Q: The target is a protein-lysine N-methyltransferase from Chelicerata, possibly one domain of it, and the binder is a nanobody. What are the two sequences, and where on the target does the binder sit?
Target: MALSSRLSCGHVCDNSSELNPSELGTKTYWEEAYQDELSNFTNHGDVGEVWFGSKNEHRVTTWMLQHAEKASHILDIGCGNGHLLIHLAKEGFTNLTGVDFIENAVTLARKLAAKEAVVVLFEVGDILEQELPCPCFSRKYDFVLDKGTYDAISLCPDNPQEKRMHYLQVVSRILAPGGHFVIVSCNWTQEELTDHFDRELVLVDTIPTPTFSFGGSQGRSVTALVFGFKSSRVKT
Starting binder: QVQLVESGGGLVRTGGSLRLSCAASGSILDDAKVKWYRQAPGLQREWIATIKYNGSTRYASSVEGRFTGSRENEETVYLYLNNLEPEDTAVYYCEVIQHSYLQAYWGQGTQVTVSS

In silico complex, binder last:
């Protein structure tokens, strides 16, 4: 009966619950993208594209400059070509780690850091693996950054909700006491992200982004938020 | 809320040429990668061309040398189809990927039919 299938638990995910899957949620897409980026750098010196745009990257690095000590331990999950971390290294941050599951992304990031004469640790690793063999997931960080990786995980056609739950568990484990998780998203609202992370984290700050109006309502094309542990975790 | 329109398809003889357009409203092409696909009846969709925001292009081997992608203005990306063969008969689609927002958009497709 058609009514029964419309009421099944399989339809629990509307637009406010789950994103429509796309190729942007697949490893194959990103492997191809970074193969192209690495080829362009090798052949033409092209440093490649800044996903989520340089304006959003600058918003994150500006917030970091205002709130983080230069010796803070920082992890960028899904670091891509390393552009964000290389910028922080130039600003004097000294304990920078980037992880990406795409080997060519890490190769490119290492080449770009060498070109810029900065020190950043880049590792190949997949935060969604059950065992987490990459050493970066065995350390604690004062700041964990995510610019677009949570969105890409959410666009995966296979079990995105389970993957997001695992992602949150790993983030909460690698975040040091008093640490902050900084996320930029184009696919999730502040309310949605707050709800997603509520099992482990609480919203502690927002990073301003532009607003726009549609039919008397305000919206954002980008959401940038800072999360921390719930208040009972902090000792003065 | 359809933001992409493909056009330029039609009926053409073997050896003929067509120009397909992928037109977008607003600024969705500003920093976008545009990919062209085609789907023949009963077959899976096939990638055929990529045009980056900087104008660089890449092609599937099945069309390289015959098809040329170009970004001639901020609102439209073109695909020039030359030396068409009956095997090129398909619905042609464009996909626009906005890097700044991790968003992808598809058009409705335009039919290309190549007669012998």
């Amino acid at each position: 009966m058609a009514l029964s299938s419309r009421l099944s638990c399989g339809h629990v995910c509307d637009n406010s619950s789950e994103l429509n899957p796309s190729e942007l949620g697949t490893k194959t897409y990103w492997e191809e993208a970074y193969q192209d980026e690495l080829s362009n750098f090798t052949n033409h010196g092209d440093v490649g594209e800044v996903w989520f745009g340089s304006k959003n990257e600058h918003r994150v690095t500006t917030w970091m400059l205002q709130h983080a000590e230069k010796a803070s331990h920082i992890l960028d999950i899904g670091c891509g070509n390393g552009h964000l971390l290389i910028h922080l290294a130039k600003e004097g941050f000294t304990n920078l780690t980037g992880v990406d599951f795409i080997e060519n992304a890490v190769t490119l990031a290492r080449k770009l850091a060498a070109k810029e004469a900065v020190v950043v640790l880049f590792e190949v690793g997949d935060i969604l693996e059950q065992e987490l063999p990459c050493p970066c997931f065995s350390r604690k960080y004062d700041f964990v950054l995510d610019k677009g990786t949570y969105d890409a995980i959410s666009l995966c056609p296979d079990n995105p909700q389970e993957k997001r739950m695992h992602y949150l568990q790993v983030v909460s484990r690698i975040l040091a006491p008093g640490g902050h998780f900084v996320i930029v998203s184009c696919n999730w609202t502040q309310e949605e992200l707050t709800d997603h992370f509520d099992r482990e984290l609480v919203l502690v700050d927002t990073i301003p982004t532009p607003t726009f109006s549609f039919g008397g309502s305000q919206g954002r094309s980008v959401t940038a938020l800072v999360f921390g542990f719930k208040s009972s975790r902090v000792k003065t | 809320q359809v933001q992409l329109v493909e056009s330029g398809g039609g009926l053409v003889r073997t050896g003929g040429s067509l120009r397909l357009s992928c037109a977008a409203s607003g600024s969705i092409l500003d920093d976008a990668k545009v990919k062209w696909y085609r789907q023949a009846p009963g077959l899976q969709r096939e990638w055929i061309a990529t045009i980056k925001y900087n104008g660089s292009t890449r092609y599937a081997s099945s069309v390289e040398g015959r098809f040329t992608g170009s970004r001639e203005n901020e609102e439209t990306v073109y695909l020039y189809l030359n030396n068409l063969e009956p095997e090129d008969t398909a619905v042609y689609y464009c996909e626009v990927i906005q890097h700044s927002y991790l968003q992808a958009y598809w058009g409705q497709g335009t039919q290309v039919t190549v007669s012998s």

A: Residues are numbered sequentially along each chain shown, not by an antibody scheme. The site combines helix residues, among them E23, L24, Y29, D36, E37, N40 and H44, with loop residues such as D46, G48, E49, W51, F52, G148, C186 and V222. It is rich in acidic side chains and also offers greasy and aromatic ones. Every structure and every outcome discussed here is a model's prediction; none is a laboratory result. For the starting binder, the model does not settle on a trustworthy pose.

Q: What does L102M do, in CDR3 of the starting binder?

A: The L102M mutant comes out ahead in the prediction and becomes the best design so far. With L102 there is no reliable pose to read. With M102 there is one: the methionine packs against target L24, W30, F52 and G148, and its backbone hydrogen-bonds to N187. Both side chains are nonpolar, so greasiness alone probably isn't the difference.

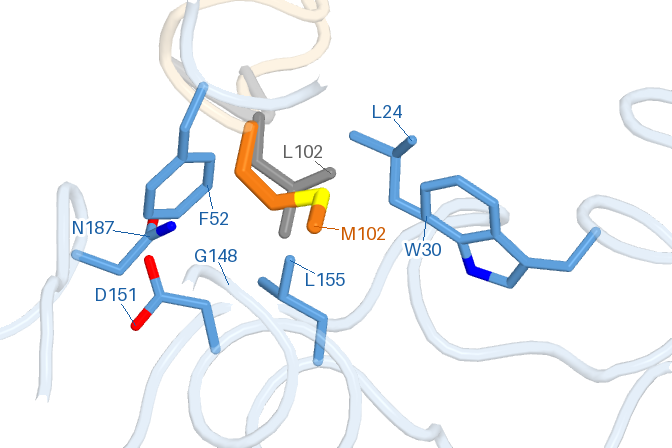
Close-up of L102M, with the old side chain gray, the new one orange and target residues including L24, W30, F52 and N187 blue. Only one of the repeated predictions is pictured each time, with dashes for its possible hydrogen bonds; the discussion ignores those that don't recur across predictions.

Q: On that design, what about R58K/I97M/S100Y, one edit in CDR2 and two in CDR3?

A: This mutant is a far poorer predicted binder, so the L102M design stays the best so far. Before the edits, binder R58 forms a salt bridge with target D36, I97 packs on L24 and Y29, and S100 only grazes F52, G53, N56 and C186. Afterwards the pose is no longer reliable. K58 keeps the positive charge, so loss of charge is unlikely to be the cause, but the edits can't be separated.

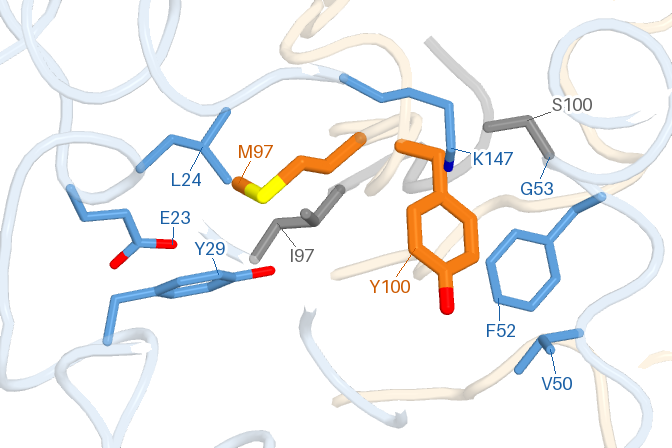
Close-up of S100Y and I97M, with target residues including L24, Y29, F52 and G53.

Q: And S100L/M102I/Q103Y, all in CDR3?

A: It comes out behind in the prediction, and the best design so far is unchanged. Binder M102 has its packing on L24, W30, F52 and G148 to lose, and Q103 a hydrogen bond to N187; S100 has only light contacts. The mutant has no dependable pose. I102 is still nonpolar, so the result may reflect shape more than greasiness, though the other two edits could matter as much.

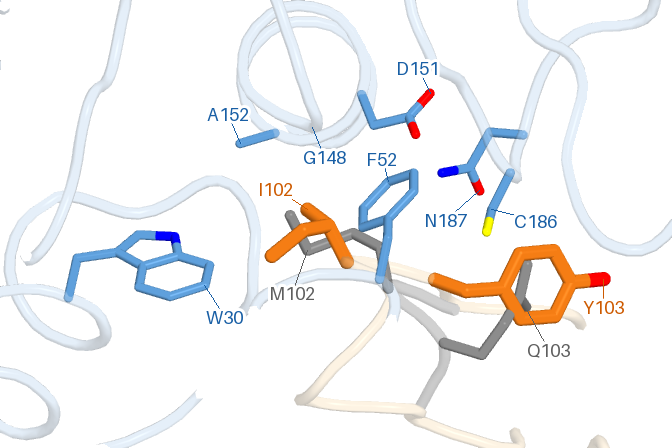
Close-up of M102I and Q103Y, with target residues including W30, F52, G148 and N187.

Q: What happens with E95N/I97R/S100A/Y101L, again in CDR3?

A: The prediction puts this mutant far behind, and it is not carried forward. Binder E95 sits near target E23, an unfavorable pairing of like charges, yet removing that charge here does not rescue the design. I97 packs on L24 and Y29, and Y101 on C186, S221 and V222; none of this can be read with confidence afterwards. A charged R97 probably suits greasy L24 poorly, but four edits share the result.

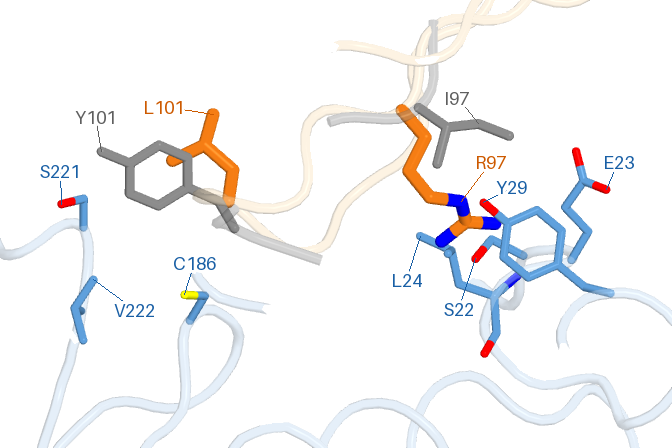
Close-up of Y101L and I97R, the mutant laid onto the earlier design's pose, with target residues including L24, Y29, C186 and V222.

Q: Does I97V/S100V/Y101R fare differently?

A: No, it is also a far poorer predicted binder, and the best design so far stands. The same binder positions are involved: I97 against L24 and Y29, Y101 against C186, S221 and V222, and S100 in light contact. The model finds no trustworthy pose for the mutant. V97 remains nonpolar, so keeping that character is evidently not enough in this combination. The contacts don't say which edit does the harm.

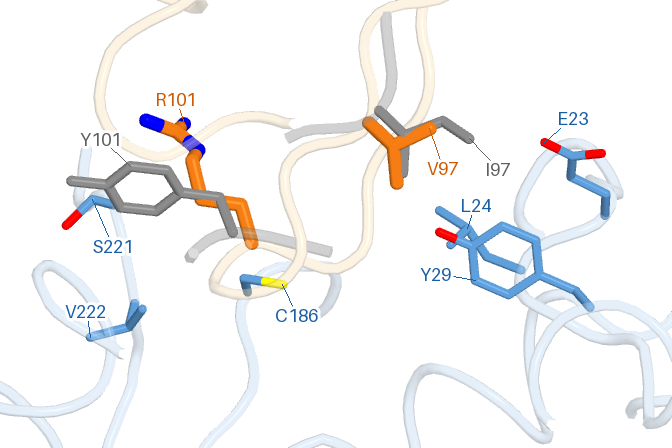
Close-up of Y101R and I97V, with target residues including L24, Y29, C186 and V222.

Q: What about K33T/R58Y/S100N, with one edit in each CDR?

A: This one is a better predicted binder and becomes the best design so far. K33 barely meets Y29 and A33 of the target, while T33 hydrogen-bonds to E49. R58 gives up its salt bridge with D36; Y58 instead packs on N40 and H44 and hydrogen-bonds to D46. N100 still makes only light contacts. As the pose shifts, K52 gains a salt bridge with D46 and packing on E49, while K35 loses its salt bridge with E23. Tyrosine's mix of aromatic ring and polar group plausibly suits this patch, but the three edits share the credit.

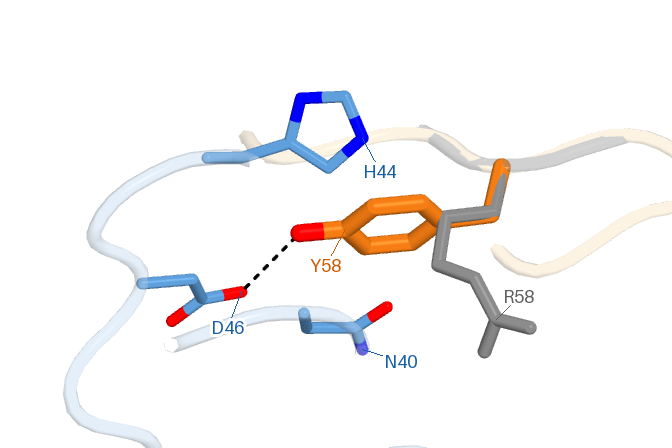
Close-up of R58Y, the old binder laid onto the new pose, with target residues N40, H44 and D46.

Q: On this new best, what does K52G do in CDR2?

A: K52G falls far behind in the prediction and is dropped. Binder K52 bridges to acidic E37 and D46 and packs on D46 and E49. Glycine has no side chain to do any of that, and the confident pose disappears. As this is a single edit, the inference is fairly direct: the site's acidic side chains favor a positive charge here.

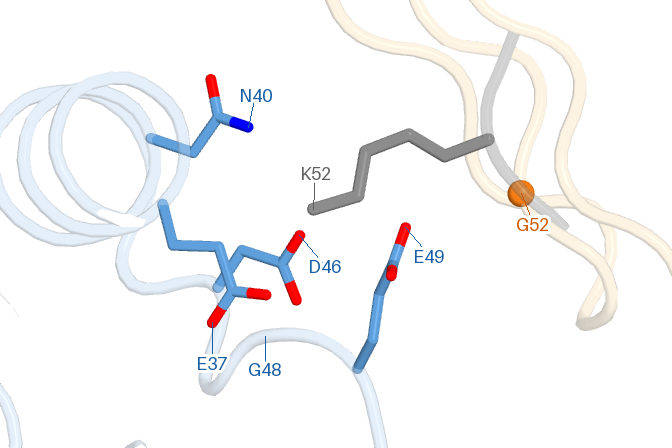
Close-up of K52G, with target residues including E37, D46 and E49.

Q: And H99Y, alone in CDR3?

A: The mutant comes out behind, so H99 stays in the best design so far. Oddly, Y99 repeats what H99 does: it packs on E49 and W51, and its backbone pairs with that of F52. The changes lie elsewhere. The pose shifts, K52 loses its salt bridge with E37, N54 its hydrogen bond to D46, and I97 its packing on Y29, while E95 gains a hydrogen bond to Y29. The lost polar contacts may account for the drop.

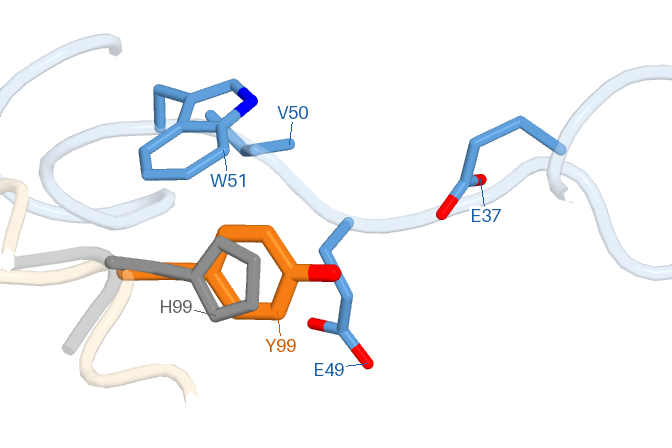
Close-up of H99Y, with target residues E37, E49, V50 and W51.

Q: What if S56 in CDR2 becomes isoleucine, as S56I?

A: S56I is a poorer predicted binder, and the best design so far keeps its serine. S56 hydrogen-bonds to D46, whereas I56 only brushes it. The pose also shifts, costing K52 its salt bridge with E37 and its packing on E49, and N54 its hydrogen bond to D46. An isoleucine side chain cannot hydrogen-bond, which probably contributes.

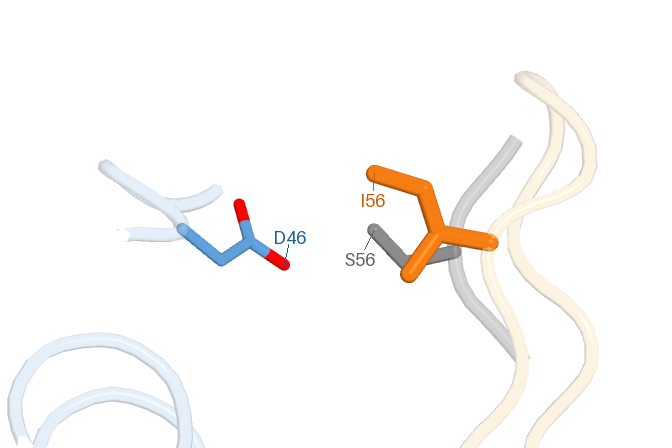
Close-up of S56I, with target residue D46.

Q: How does Y53T, also in CDR2, compare?

A: There is no real difference in the prediction, and Y53T is not carried forward. Y53 touches E49 only lightly, while T53 hydrogen-bonds to it and packs on it. The local contact looks better, yet the design gains nothing overall. The contacts don't explain why.

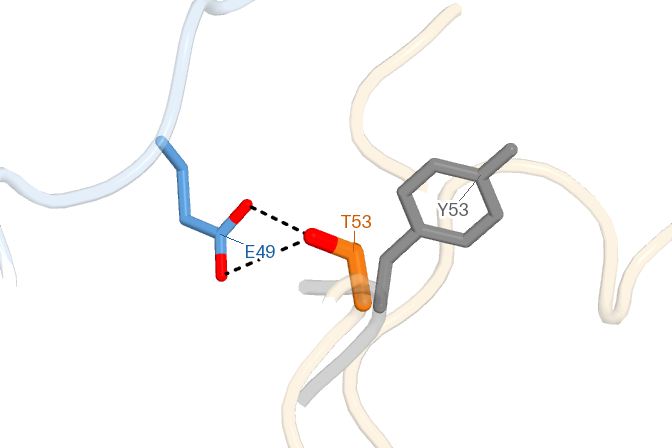
Close-up of Y53T, with target residue E49.

Q: And G26N in CDR1?

A: G26N comes out level with the best design so far, which remains in place. Neither G26 nor N26 holds a steady contact with the target, so an edit here has little to change directly.

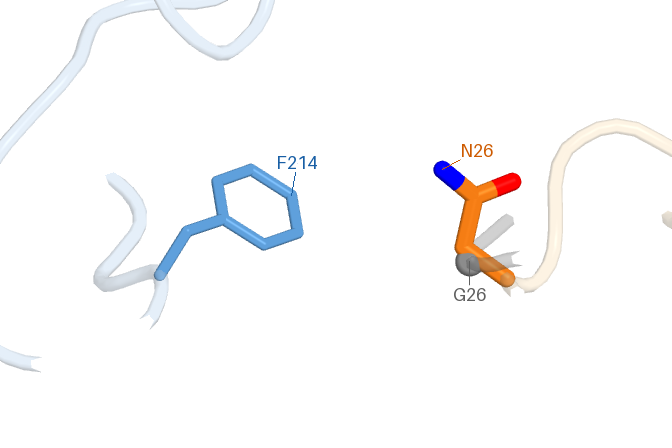
Close-up of G26N, with target residue F214.

Q: What does S27V/Y58T/Y101G do, with one edit in each CDR?

A: It is far behind in the prediction, and the best design so far holds. S27 has no steady target contact and Y101 only light ones, to F52, C186 and N187. Y58 has more to lose: packing on N40 and H44, and a hydrogen bond to D46. The mutant has no reliable pose. Threonine lacks tyrosine's aromatic ring, a likely weakness at 58, though the test doesn't isolate it.

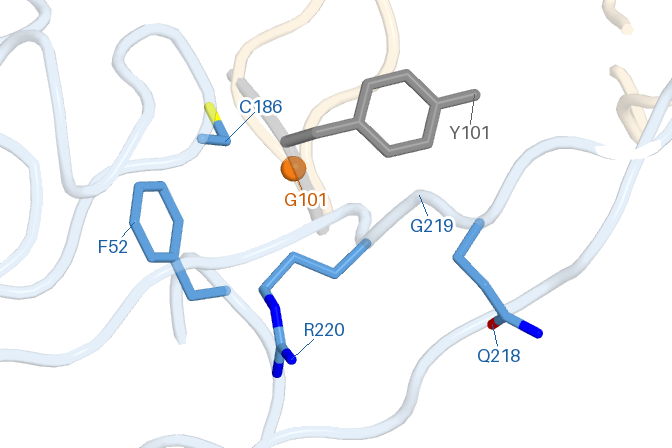
Close-up of Y101G, with target residues including F52, C186 and R220.

Q: Next, S27D/E95D/I97N/H99G, one edit in CDR1 and three in CDR3?

A: The mutant is a far poorer predicted binder and goes no further. E95D keeps a negative charge in the region of target E23. I97 packs on Y29 and W51, and H99 on E49 and W51, with a backbone pairing to F52; no confident pose survives the edits. Swapping nonpolar I97 for polar asparagine and stripping the side chain from 99 both plausibly hurt, but their shares are unknown.

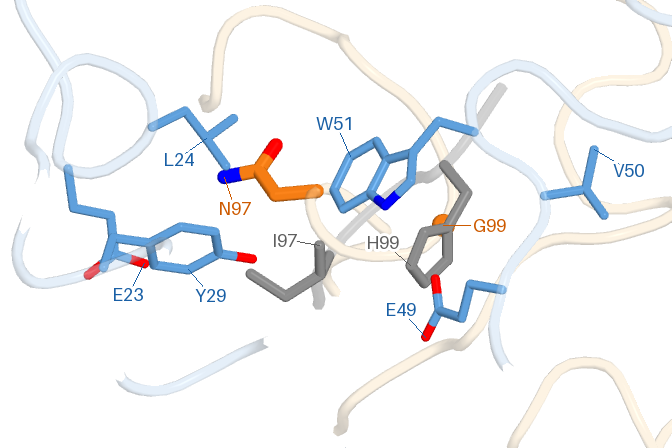
Close-up of H99G and I97N, with target residues including L24, Y29, E49 and W51.

Q: What about S56I/H99Y/A104I, where the first two edits return together with a third in CDR3?

A: Together they come out ahead, giving a new best design so far. I56 has no steady contact, and Y99 again packs on E49 and W51 and pairs with the backbone of F52. A104 only grazes E23 and L24, while I104 packs on E23, L24 and Y29. The pose still loses the K52 salt bridge with E37, the N54 hydrogen bond to D46 and the I97 packing on Y29. S56I and H99Y each fall behind alone, so the larger nonpolar side chain at 104 is a plausible source of the gain, though A104I is never tested by itself.

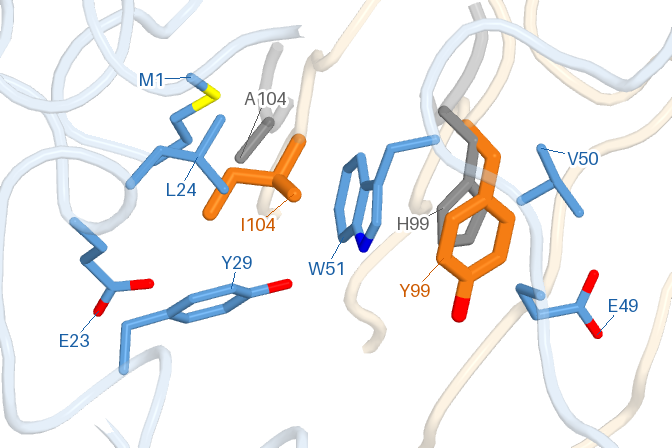
Close-up of H99Y and A104I, with target residues including E23, L24, Y29, E49 and W51.

Q: On that design, how does Y53T/N54R/Y101R do, two edits in CDR2 and one in CDR3?

A: It comes out behind, and the best design so far is kept. Neither position 53 nor 54 holds a steady target contact before or after. Y101 packs on V222, but R101 only touches R6 and C186 of the target. Placing arginine near another arginine may be unhelpful, since the charges match.

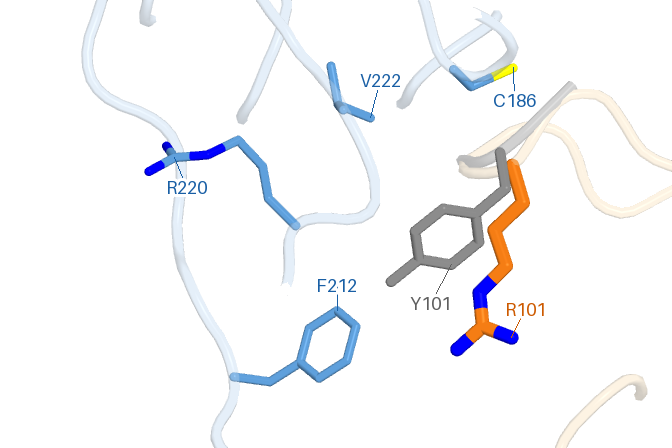
Close-up of Y101R, with target residues C186, F212, R220 and V222.

Q: And the same three edits plus one more in CDR3, as Y53T/N54R/Q98N/Y101R?

A: This mutant is a better predicted binder and becomes the best design so far. T53 now hydrogen-bonds to E49 through both side chain and backbone and packs on it, and R54's side chain hydrogen-bonds to the backbone of G48. K52 regains its salt bridge with E37, and N100 packs on F52. In exchange, K35 loses a salt bridge with D36 and W106 a hydrogen bond to E23. R101 barely meets C186. Only Q98N separates this mutant from the previous one, so it tips the balance in this setting, yet N98 grazes W51 just as Q98 does. Its own contacts don't show how.

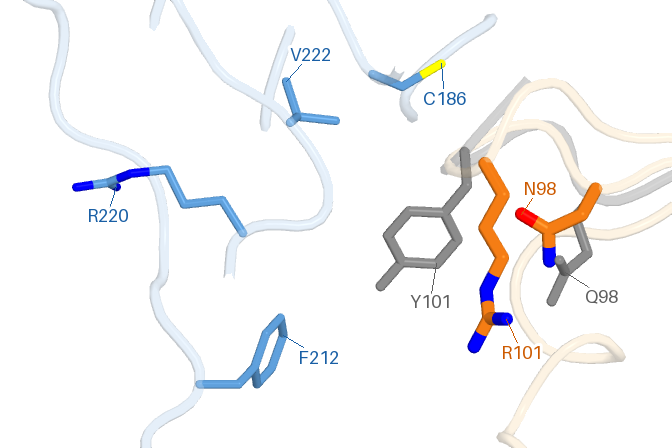
Close-up of Y101R and Q98N, with target residues C186, F212, R220 and V222.

Q: What does I56R/N100R/R101S/I104F do to this design?

A: It comes out behind and is not adopted. R56 still packs on D46 and adds a hydrogen bond to the backbone of H44. R100 packs on F52 as N100 does, S101 touches C186 as lightly as R101, and F104 covers E23, L24 and Y29 just as I104 does. Even the like-charge closeness of E95 and E23 goes away. The contacts give no reason for the drop.

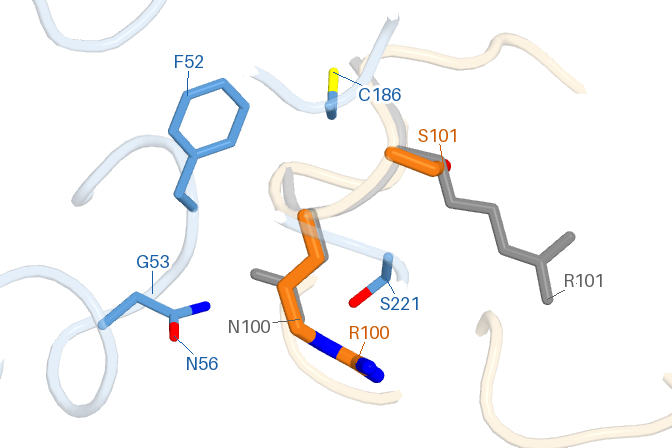
Close-up of N100R and R101S, with target residues including F52, G53, C186 and S221.

Q: Which design is best overall, then?

A: The Y53T/N54R/Q98N/Y101R mutant, which also carries the earlier adopted edits. It is a far better predicted binder than the start, and its modelled pose is confident.
Best design: QVQLVESGGGLVRTGGSLRLSCAASGSILDDATVKWYRQAPGLQREWIATIKTRGITYYASSVEGRFTGSRENEETVYLYLNNLEPEDTAVYYCEVINYNRMQIYWGQGTQVTVSS

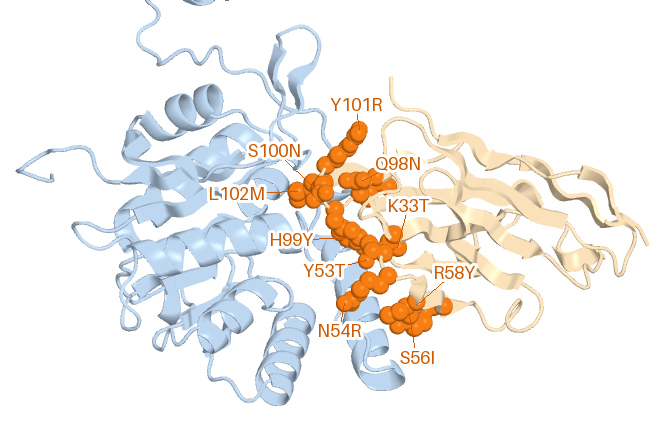
The whole final complex, target pale blue and binder pale orange, with side chains that differ from the start as orange spheres.

Q: What does this target want from a binder?

A: The predictions favor a positive side chain at binder position 52, facing E37, D46 and E49; this is the clearest lesson, because K52G alone is so costly. Nearby, they favor tyrosine at 58, against N40, H44 and D46, and a small polar threonine at 53, beside E49, though T53 alone changes nothing and Y58 is adopted only alongside other edits. R54 can reach the backbone of G48, again only as part of a set.

In CDR3, methionine at 102 is supported by a single edit and in the final design lies against L24, W51, F52, G148, D151, A152 and C186. A bulky nonpolar residue at 104 suits E23, L24 and Y29; isoleucine is in the best design, while phenylalanine makes the same contacts in a set that falls behind. An aromatic side chain at 99 packs on E49 and W51, but tyrosine there helps only in company, and the same caution applies to isoleucine at 56.

What to avoid is, above all, losing the charge at 52. Replacing I97 fails with every residue tried, and so does replacing N100 once it is in place, but always alongside other edits. E95 near E23 looks like a flaw, yet no tested change there brings a gain. Last, a better-looking local contact doesn't guarantee a better predicted binder, and edits that fall behind alone can come out ahead together.